A proline in a target loop stood out at this site, ringed by three leucines and a tyrosine of the starting nanobody. The target was a SnoaL-like domain-containing protein.

Target sequence: MPINLPRPIAAYFAADRADGEAVARCFTEDAVVQDEGRTHGGRPAIAAWKADASARYAYTSEPVAMDESDGRTVVTCHLAGDFPGSPVDLRFFFRLQGDKIASLEIIP

Starting nanobody: EVQLVESGGGLVQPGRSLTLSCAASGFEVPPPLYGWYRQAPGKQRELVAAIYLDRTEYADSVKGRFTISRDNAKNSIYLQMNSLRPEDTALYYCAALYLSTMRQYWGQGTQVTVSS

Predicted starting complex, target first:
Amino acid sequence: MPINLPRPIAAYFAADRADGEAVARCFTEDAVVQDEGRTHGGRPAIAAWKADASARYAYTSEPVAMDESDGRTVVTCHLAGDFPGSPVDLRFFFRLQGDKIASLEIIP
Amino acid sequence: EVQLVESGGGLVQPGRSLTLSCAASGFEVPPPLYGWYRQAPGKQRELVAAIYLDRTEYADSVKGRFTISRDNAKNSIYLQMNSLRPEDTALYYCAALYLSTMRQYWGQGTQVTVSS
Repeated sequence: MPINLPRPIAAYFAADRADGEAVARCFTEDAVVQDEGRTHGGRPAIAAWKADASARYAYTSEPVAMDESDGRTVVTCHLAGDFPGSPVDLRFFFRLQGDKIASLEIIP
Repeated sequence: EVQLVESGGGLVQPGRSLTLSCAASGFEVPPPLYGWYRQAPGKQRELVAAIYLDRTEYADSVKGRFTISRDNAKNSIYLQMNSLRPEDTALYYCAALYLSTMRQYWGQGTQVTVSS
């Protein structure tokens, strides 16, 4: 059963299939992304973060659960593909501000 | 700087054991997934073993003989290789995979040679 995501979050996953500039536009101007122990602050850094992604593996990413924790929307995504260790789940911790994302933390 | 450094390779006779080590440094958060890969002369690099959190997976050719493990306190990953065969001769690489970007980091490899 597909889950209904808040509009800014749905836009993020749709943009993630396109390119890093589209992803960056989903965020507020001062937004931060924390991923892999690194912080990417502001739209240019966020675009570069997604532009650095590897296309080596064919995989799908599907939101399968959503919850609320400490003012953040937590989306669990199921990743499956030809990468070693597939399948895996990742948790996306979104803090929203209006129609944009103010912060995102990605944790296994 | 992110680094993965393999050690423990060498020349051994068939039937013997080796333990490979991979020291991980420069990661601010431990990668969720590590793998051991090997590349024999004239062959493509192949996955040998992977570990994600507590879950392990192995290539059919090594299942029952090799064991991957991790020690988060030492930021280290191990490959215990028992009952070694000449077909296990290869350059062995440690790799880390970050799943949000599918970005891989590789070590430079450690040679394992199984020969009479």

That proline, target Pro84, shared the site with nonpolar Phe83, Val88 and Pro108, acidic Asp35 and Glu36, and basic Arg56. All structures and effects on binding were computed, not measured. Swaps always refer to the binder, and numbering is sequential along each chain, not by an antibody scheme.

The first mutant carried p.Gln104Glu in CDR3, where glutamine had hydrogen-bonded to target Arg56 and Tyr57. Introducing it increased predicted affinity, and it became the parent sequence for further swaps. Glutamate kept the Tyr57 bond and formed a salt bridge with Arg56, so added charge at similar size probably explained the gain.

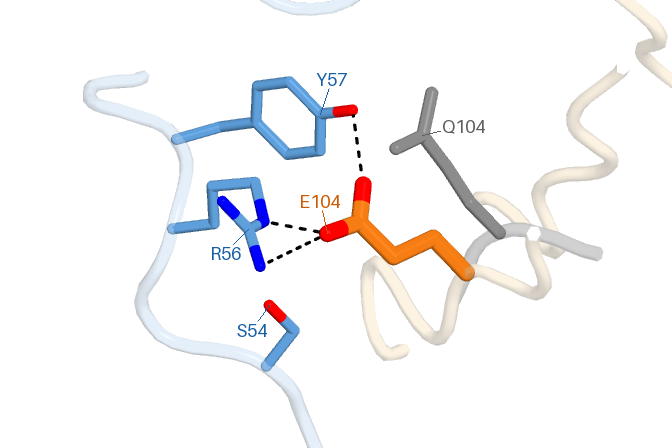
The p.Gln104Glu swap, old side chain gray and new orange, with target Ser54, Arg56 and Tyr57 in blue. Only one of the repeated predictions is pictured each time, with dashes for its possible hydrogen bonds; the description keeps to bonds found in a majority of the models.

Next door, p.Arg103Lys replaced an arginine salt-bridged to target Asp52. Modelled engagement persisted essentially unchanged, and the parent sequence stayed. Lysine kept the bridge, suggesting that either positive side chain served.

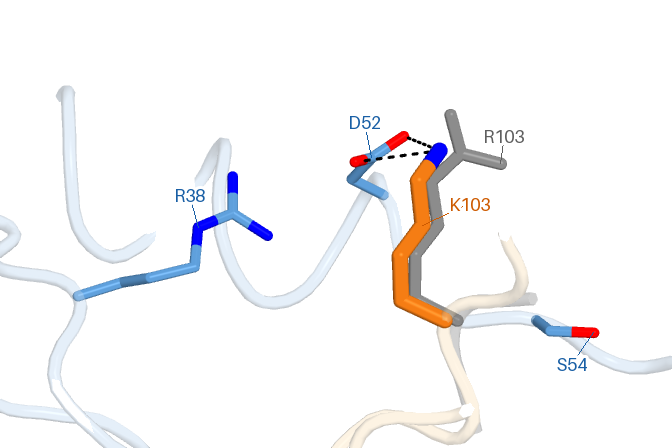
The p.Arg103Lys swap with target Arg38, Asp52 and Ser54.

One mutant combined p.Glu28Leu, p.Glu57Gln, p.Tyr98Ser and p.Tyr105Gln. Binder Glu28 had lacked a steady partner, while Glu57 had bonded to the target's Gly85 backbone, Tyr98 had rested against its Glu36 and Arg38, and Tyr105 had grazed Arg38. Binding was expected to increase, and all four were kept. Leu28 met target Gly37 and Arg38, Gln57 retained its bond, Ser98 hydrogen-bonded to Glu36, and Gln105 made no lasting contact. A small hydroxyl plausibly suited the acidic Glu36, but no swap could be credited alone.

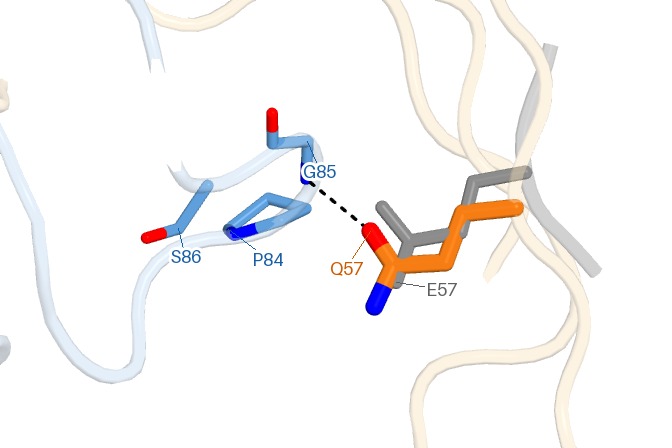
The p.Glu57Gln swap with target Pro84, Gly85 and Ser86.

In CDR3, p.Thr101Arg replaced a threonine that touched target Ala53 and shared a backbone hydrogen bond with Ser54. The predicted interaction was neither stronger nor weaker, and threonine stayed. Arginine added salt bridges to target Glu36 and Asp52 and contact with Trp49; the cost of desolvating its charge may have cancelled these gains.

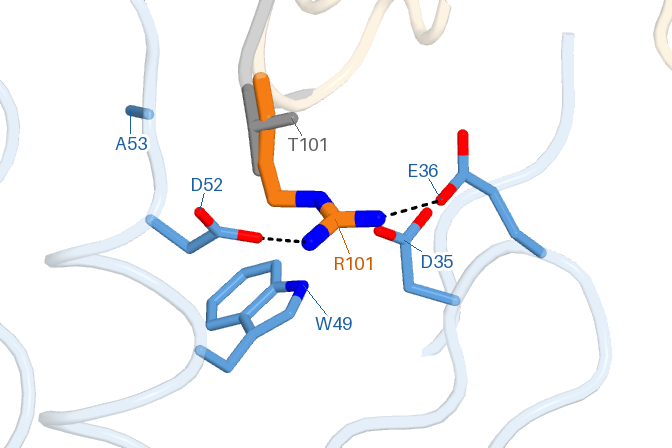
The p.Thr101Arg swap with target Glu36, Trp49, Asp52 and Ala53.

In CDR2, p.Gln57Thr shortened the residue bonded to the backbone of target Gly85. Introducing it left predicted affinity about the same, and it was set aside. Threonine only brushed Gly85, implying that the bond contributed little.

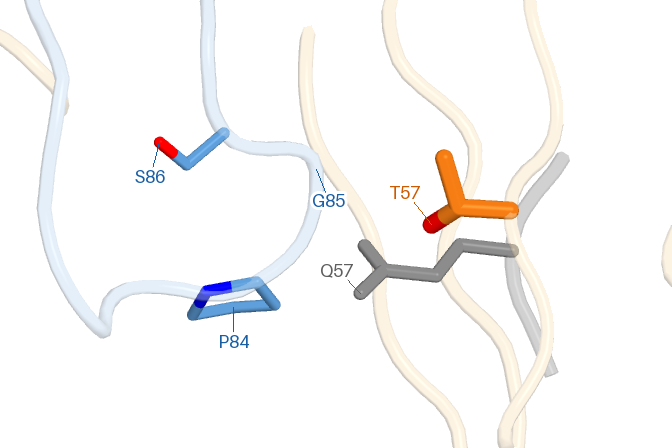
The p.Gln57Thr swap with target Pro84, Gly85 and Ser86.

Another mutant joined p.Gln57Phe, p.Ser100Arg, p.Thr101Val and p.Arg103Met. On the target, the old residues had respectively contacted Gly85, Asp35 and Lys50, Ala53 and Ser54, and Asp52. Modelled engagement waned sharply, and the parent sequence stood. No reliable pose emerged. Arginine may have been too large for the serine's niche, though any of the four could have contributed.

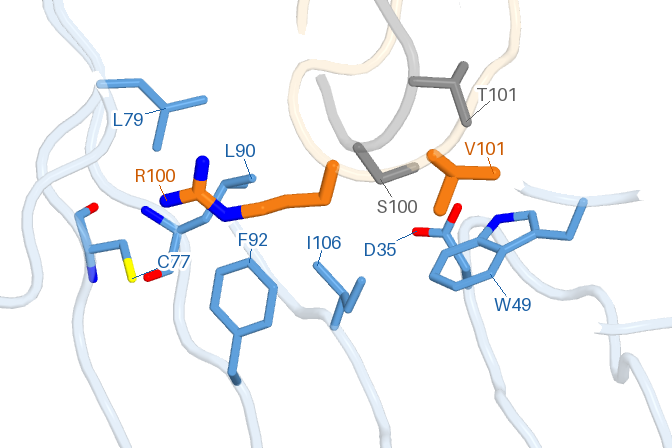
The p.Ser100Arg and p.Thr101Val swaps laid onto the earlier pose, with target Asp35, Trp49, Leu90 and Ile106.

In CDR1, p.Pro31Leu replaced a proline without a steady target contact. Binding was expected to increase greatly, and the swap was carried forward. Leucine reached target Glu36 and Pro108, while binder Leu53 gained Pro108 and Ser100 regained target Ile106. Better coverage of this nonpolar strand probably outweighed contacts lost by binder Leu28 and Pro32.

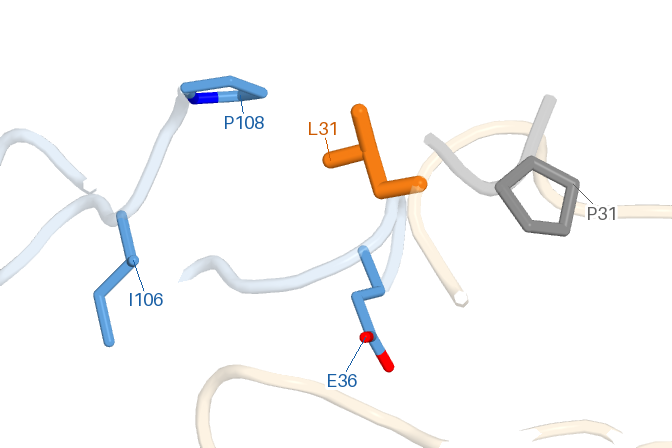
The p.Pro31Leu swap with target Glu36, Ile106 and Pro108.

The pair p.Gln57Glu and p.Arg103Lys changed residues bonded to the target backbone at Gly85 and Ala51. The computed interaction was about as strong as before, and neither was kept. Glutamate held Gly85 and lysine moved to the backbone of target Ala48 and Trp49, apparently an even trade.

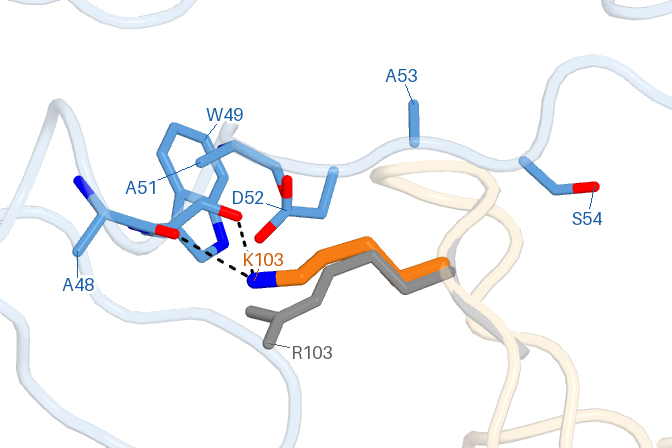
The p.Arg103Lys swap with target Ala48, Trp49 and Ala51.

The CDR2 swap p.Tyr52Ile removed a ring lying against target Val88. Introducing it greatly decreased predicted affinity, so tyrosine stayed. Isoleucine touched target Gly85 and Val88, but binder Leu31, Leu97 and Ser100 lost target Pro108, Pro84 and Ile106, respectively. The ring may have helped seat the wider interface.

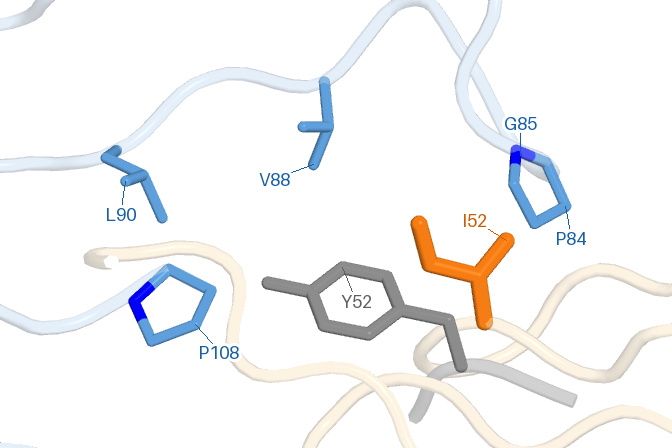
The p.Tyr52Ile swap with target Gly85, Val88 and Pro108.

With p.Pro32Asn and p.Arg103Lys, the old residues had touched target Glu36 and the Ala51 backbone. Modelled engagement held steady, and the parent sequence remained. Asn32 hardly reached Glu36, Lys103 bonded to the backbone of target Ala48, Trp49 and Ala51, and binder Leu31 spread onto target Leu90, Ile106 and Ile107. Extra contacts alone were evidently insufficient.

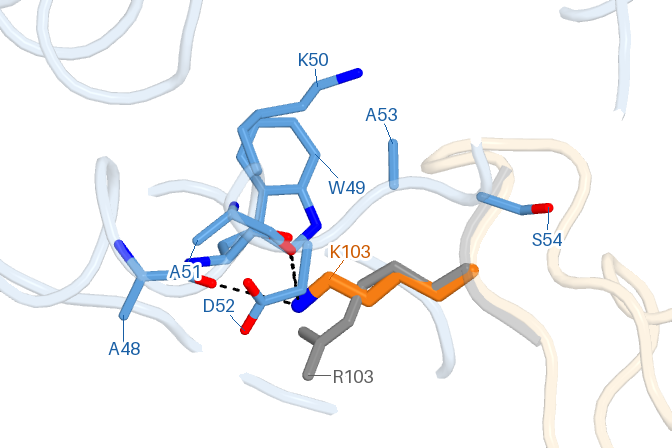
The p.Arg103Lys swap with target residues Ala48 through Ser54.

The next mutant paired p.Tyr52His with p.Met102Val. Tyrosine had covered target Val88, while methionine had lain against target Tyr59 and Phe83 and bonded backbone to backbone with Ser54. Binding was expected to fall steeply, and both were dropped. Histidine scarcely met Val88; valine kept the aromatic contacts and added target Tyr57 but lost the backbone bond. Either loss could have mattered.

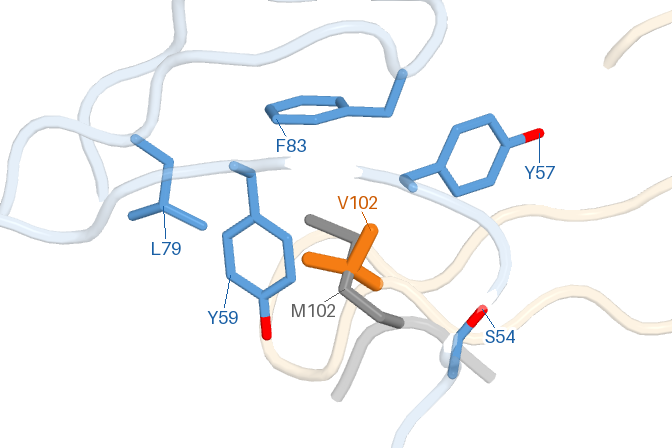
The p.Met102Val swap with target Ser54, Tyr57, Tyr59 and Phe83.

Then came p.Val29Arg, p.Pro32Asn, p.Thr101Ile and p.Glu104Tyr together. On the target, valine and proline had touched Glu36, threonine Trp49 and Lys50, and glutamate Ser54, Arg56 and Tyr57. The predicted interaction was much weaker than that of the parent sequence, which stayed. Arg29 bonded to the Glu36 backbone but approached positive target Arg38, Asn32 grazed Glu36, Ile101 kept Trp49, and Tyr104 kept only packing against Tyr57. Repulsion and the missing salt bridge were plausible causes.

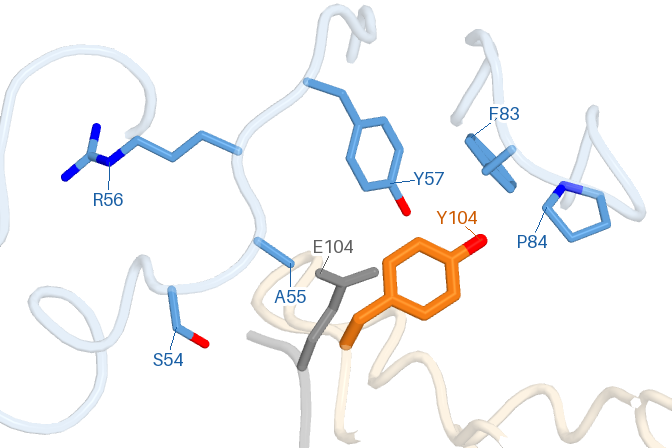
The p.Glu104Tyr swap with target Ser54, Arg56 and Tyr57.

In CDR1, p.Pro32Asn and p.Leu33Val altered residues resting on target Glu36 and Pro84. Introducing them increased predicted affinity, and both entered the parent sequence. Valine retained Pro84, asparagine eased off Glu36, and binder Leu31 again gained target Leu90, Ile106 and Ile107. Those gains had not helped the earlier mutant with Asn32 and Lys103, hinting at a role for the smaller valine, although it was never tried alone.

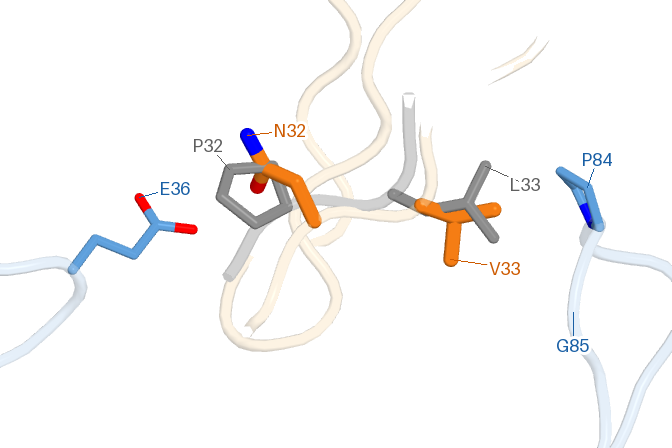
The p.Leu33Val and p.Pro32Asn swaps with target Glu36, Pro84 and Gly85.

In CDR2, p.Tyr52Ile and p.Asp54Glu replaced the ring on target Val88 and an aspartate with no stable target partner. Modelled engagement waned, and the mutant was discarded. Isoleucine only skimmed target Gly85 and Val88, and glutamate found no partner, making lost packing the likelier cause.

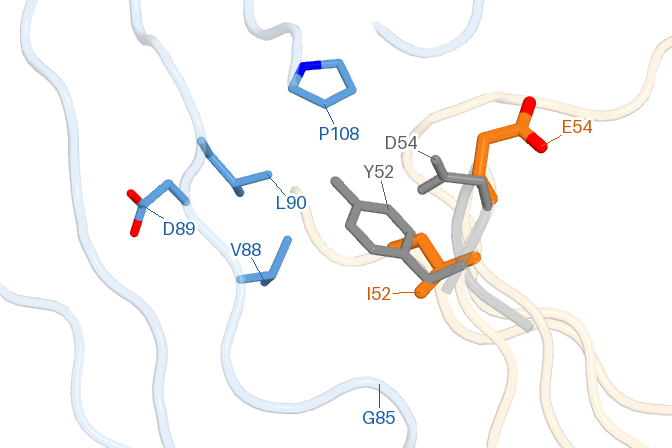
The p.Tyr52Ile and p.Asp54Glu swaps with target Gly85, Val88 and Asp89.

A related mutant carried p.Tyr52Ile and p.Arg55Lys, at positions contacting target Val88 and the Pro87 backbone. Binding was expected to decrease, so the parent sequence stood. Lysine bonded to the backbone of target Gly85 and Pro87, which apparently could not offset isoleucine's loose fit against Val88.

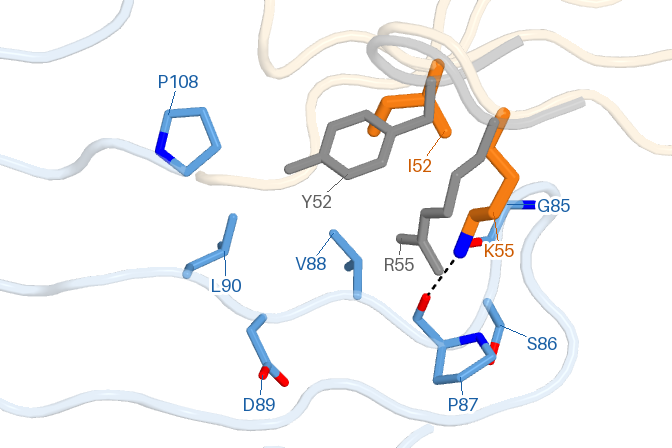
The p.Arg55Lys and p.Tyr52Ile swaps with target Gly85, Pro87 and Val88.

The swaps p.Ala50Asp and p.Glu104Gln changed an alanine just reaching target Pro84 and the glutamate holding target Ser54, Arg56 and Tyr57. They made the predicted interaction far weaker and were dropped. Aspartate pressed on Pro84 and bonded to the target's Gly85 backbone, while glutamine kept only Tyr57. Both a charge beside the nonpolar proline and the broken salt bridge may have been costly.

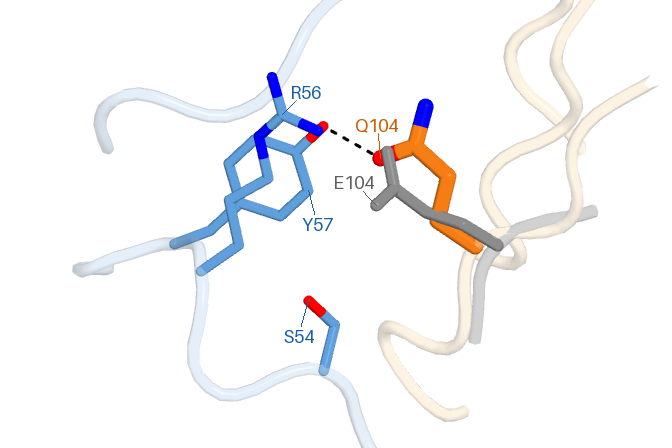
The p.Glu104Gln swap with target Ser54, Arg56 and Tyr57.

The pair p.Gln57Glu and p.Arg103Lys returned on the newer parent sequence. Glutamine had bonded to the target backbone at Gly85, and arginine at Trp49 and Ala51 while touching Asp52. Introducing them left predicted affinity much the same, and neither was adopted. The backbone bonds survived and lysine added target Ala48, again suggesting interchangeable side chains.

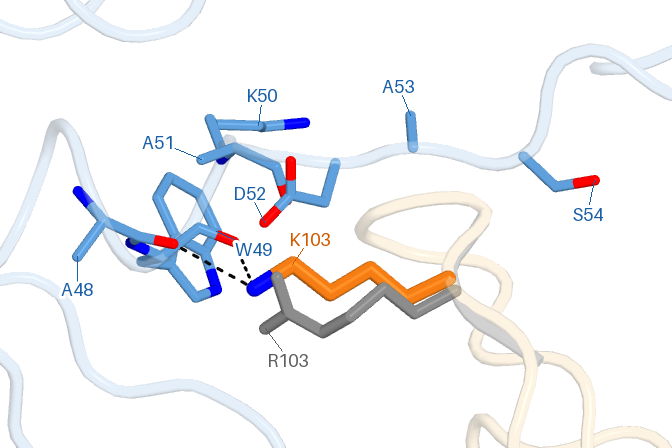
The p.Arg103Lys swap with target Ala48, Trp49, Ala51 and Asp52.

Alone, p.Arg55Lys replaced the arginine bonded to the backbone of target Pro87. Modelled engagement persisted at about the same level, and arginine stayed. Lysine kept that bond and added one to target Gly85. This tolerance pointed to p.Tyr52Ile as the liability when the two were combined.

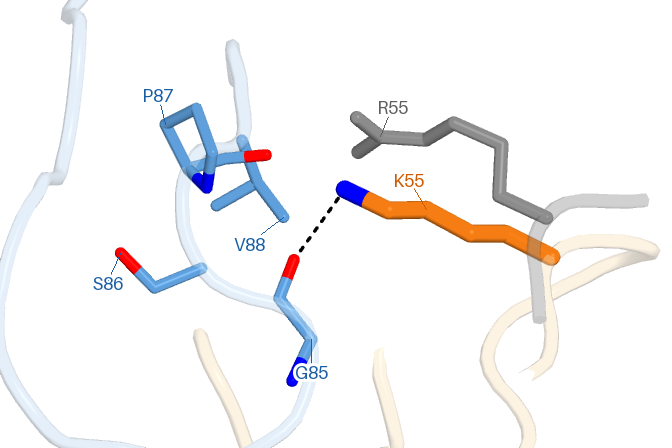
The p.Arg55Lys swap with target Gly85, Ser86, Pro87 and Val88.

The best design carried p.Glu28Leu, p.Pro31Leu, p.Pro32Asn, p.Leu33Val, p.Glu57Gln, p.Tyr98Ser, p.Gln104Glu and p.Tyr105Gln. It was predicted to bind far better than the start, with a confidently modelled interface.

Final sequence: EVQLVESGGGLVQPGRSLTLSCAASGFLVPLNVYGWYRQAPGKQRELVAAIYLDRTQYADSVKGRFTISRDNAKNSIYLQMNSLRPEDTALYYCAALSLSTMREQWGQGTQVTVSS

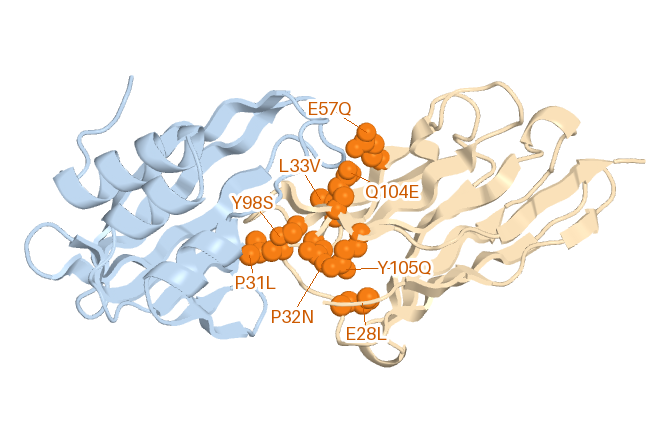
The final complex, target pale blue and binder pale orange, with side chains that differ from the start as orange spheres.

For this target, the predictions most clearly favored three binder residues: leucine at 31 against target Leu90 and Ile106 to Pro108, tyrosine at 52 over target Val88, and glutamate at 104 beside target Arg56 and Tyr57. With less direct evidence, they favored nonpolar binder Val33, Leu97, Leu99 and Met102 around target Phe83 and Pro84, and small hydroxyl side chains at 98 and 100 facing target Glu36 and Asp35. Binder positions 55 and 103 accepted arginine or lysine, and 57 accepted several polar residues. The predictions argued against replacing binder Tyr52 and, from combined swaps only, against removing the charge at 104, shortening Met102, or placing arginine at 29 or 100 or aspartate at 50.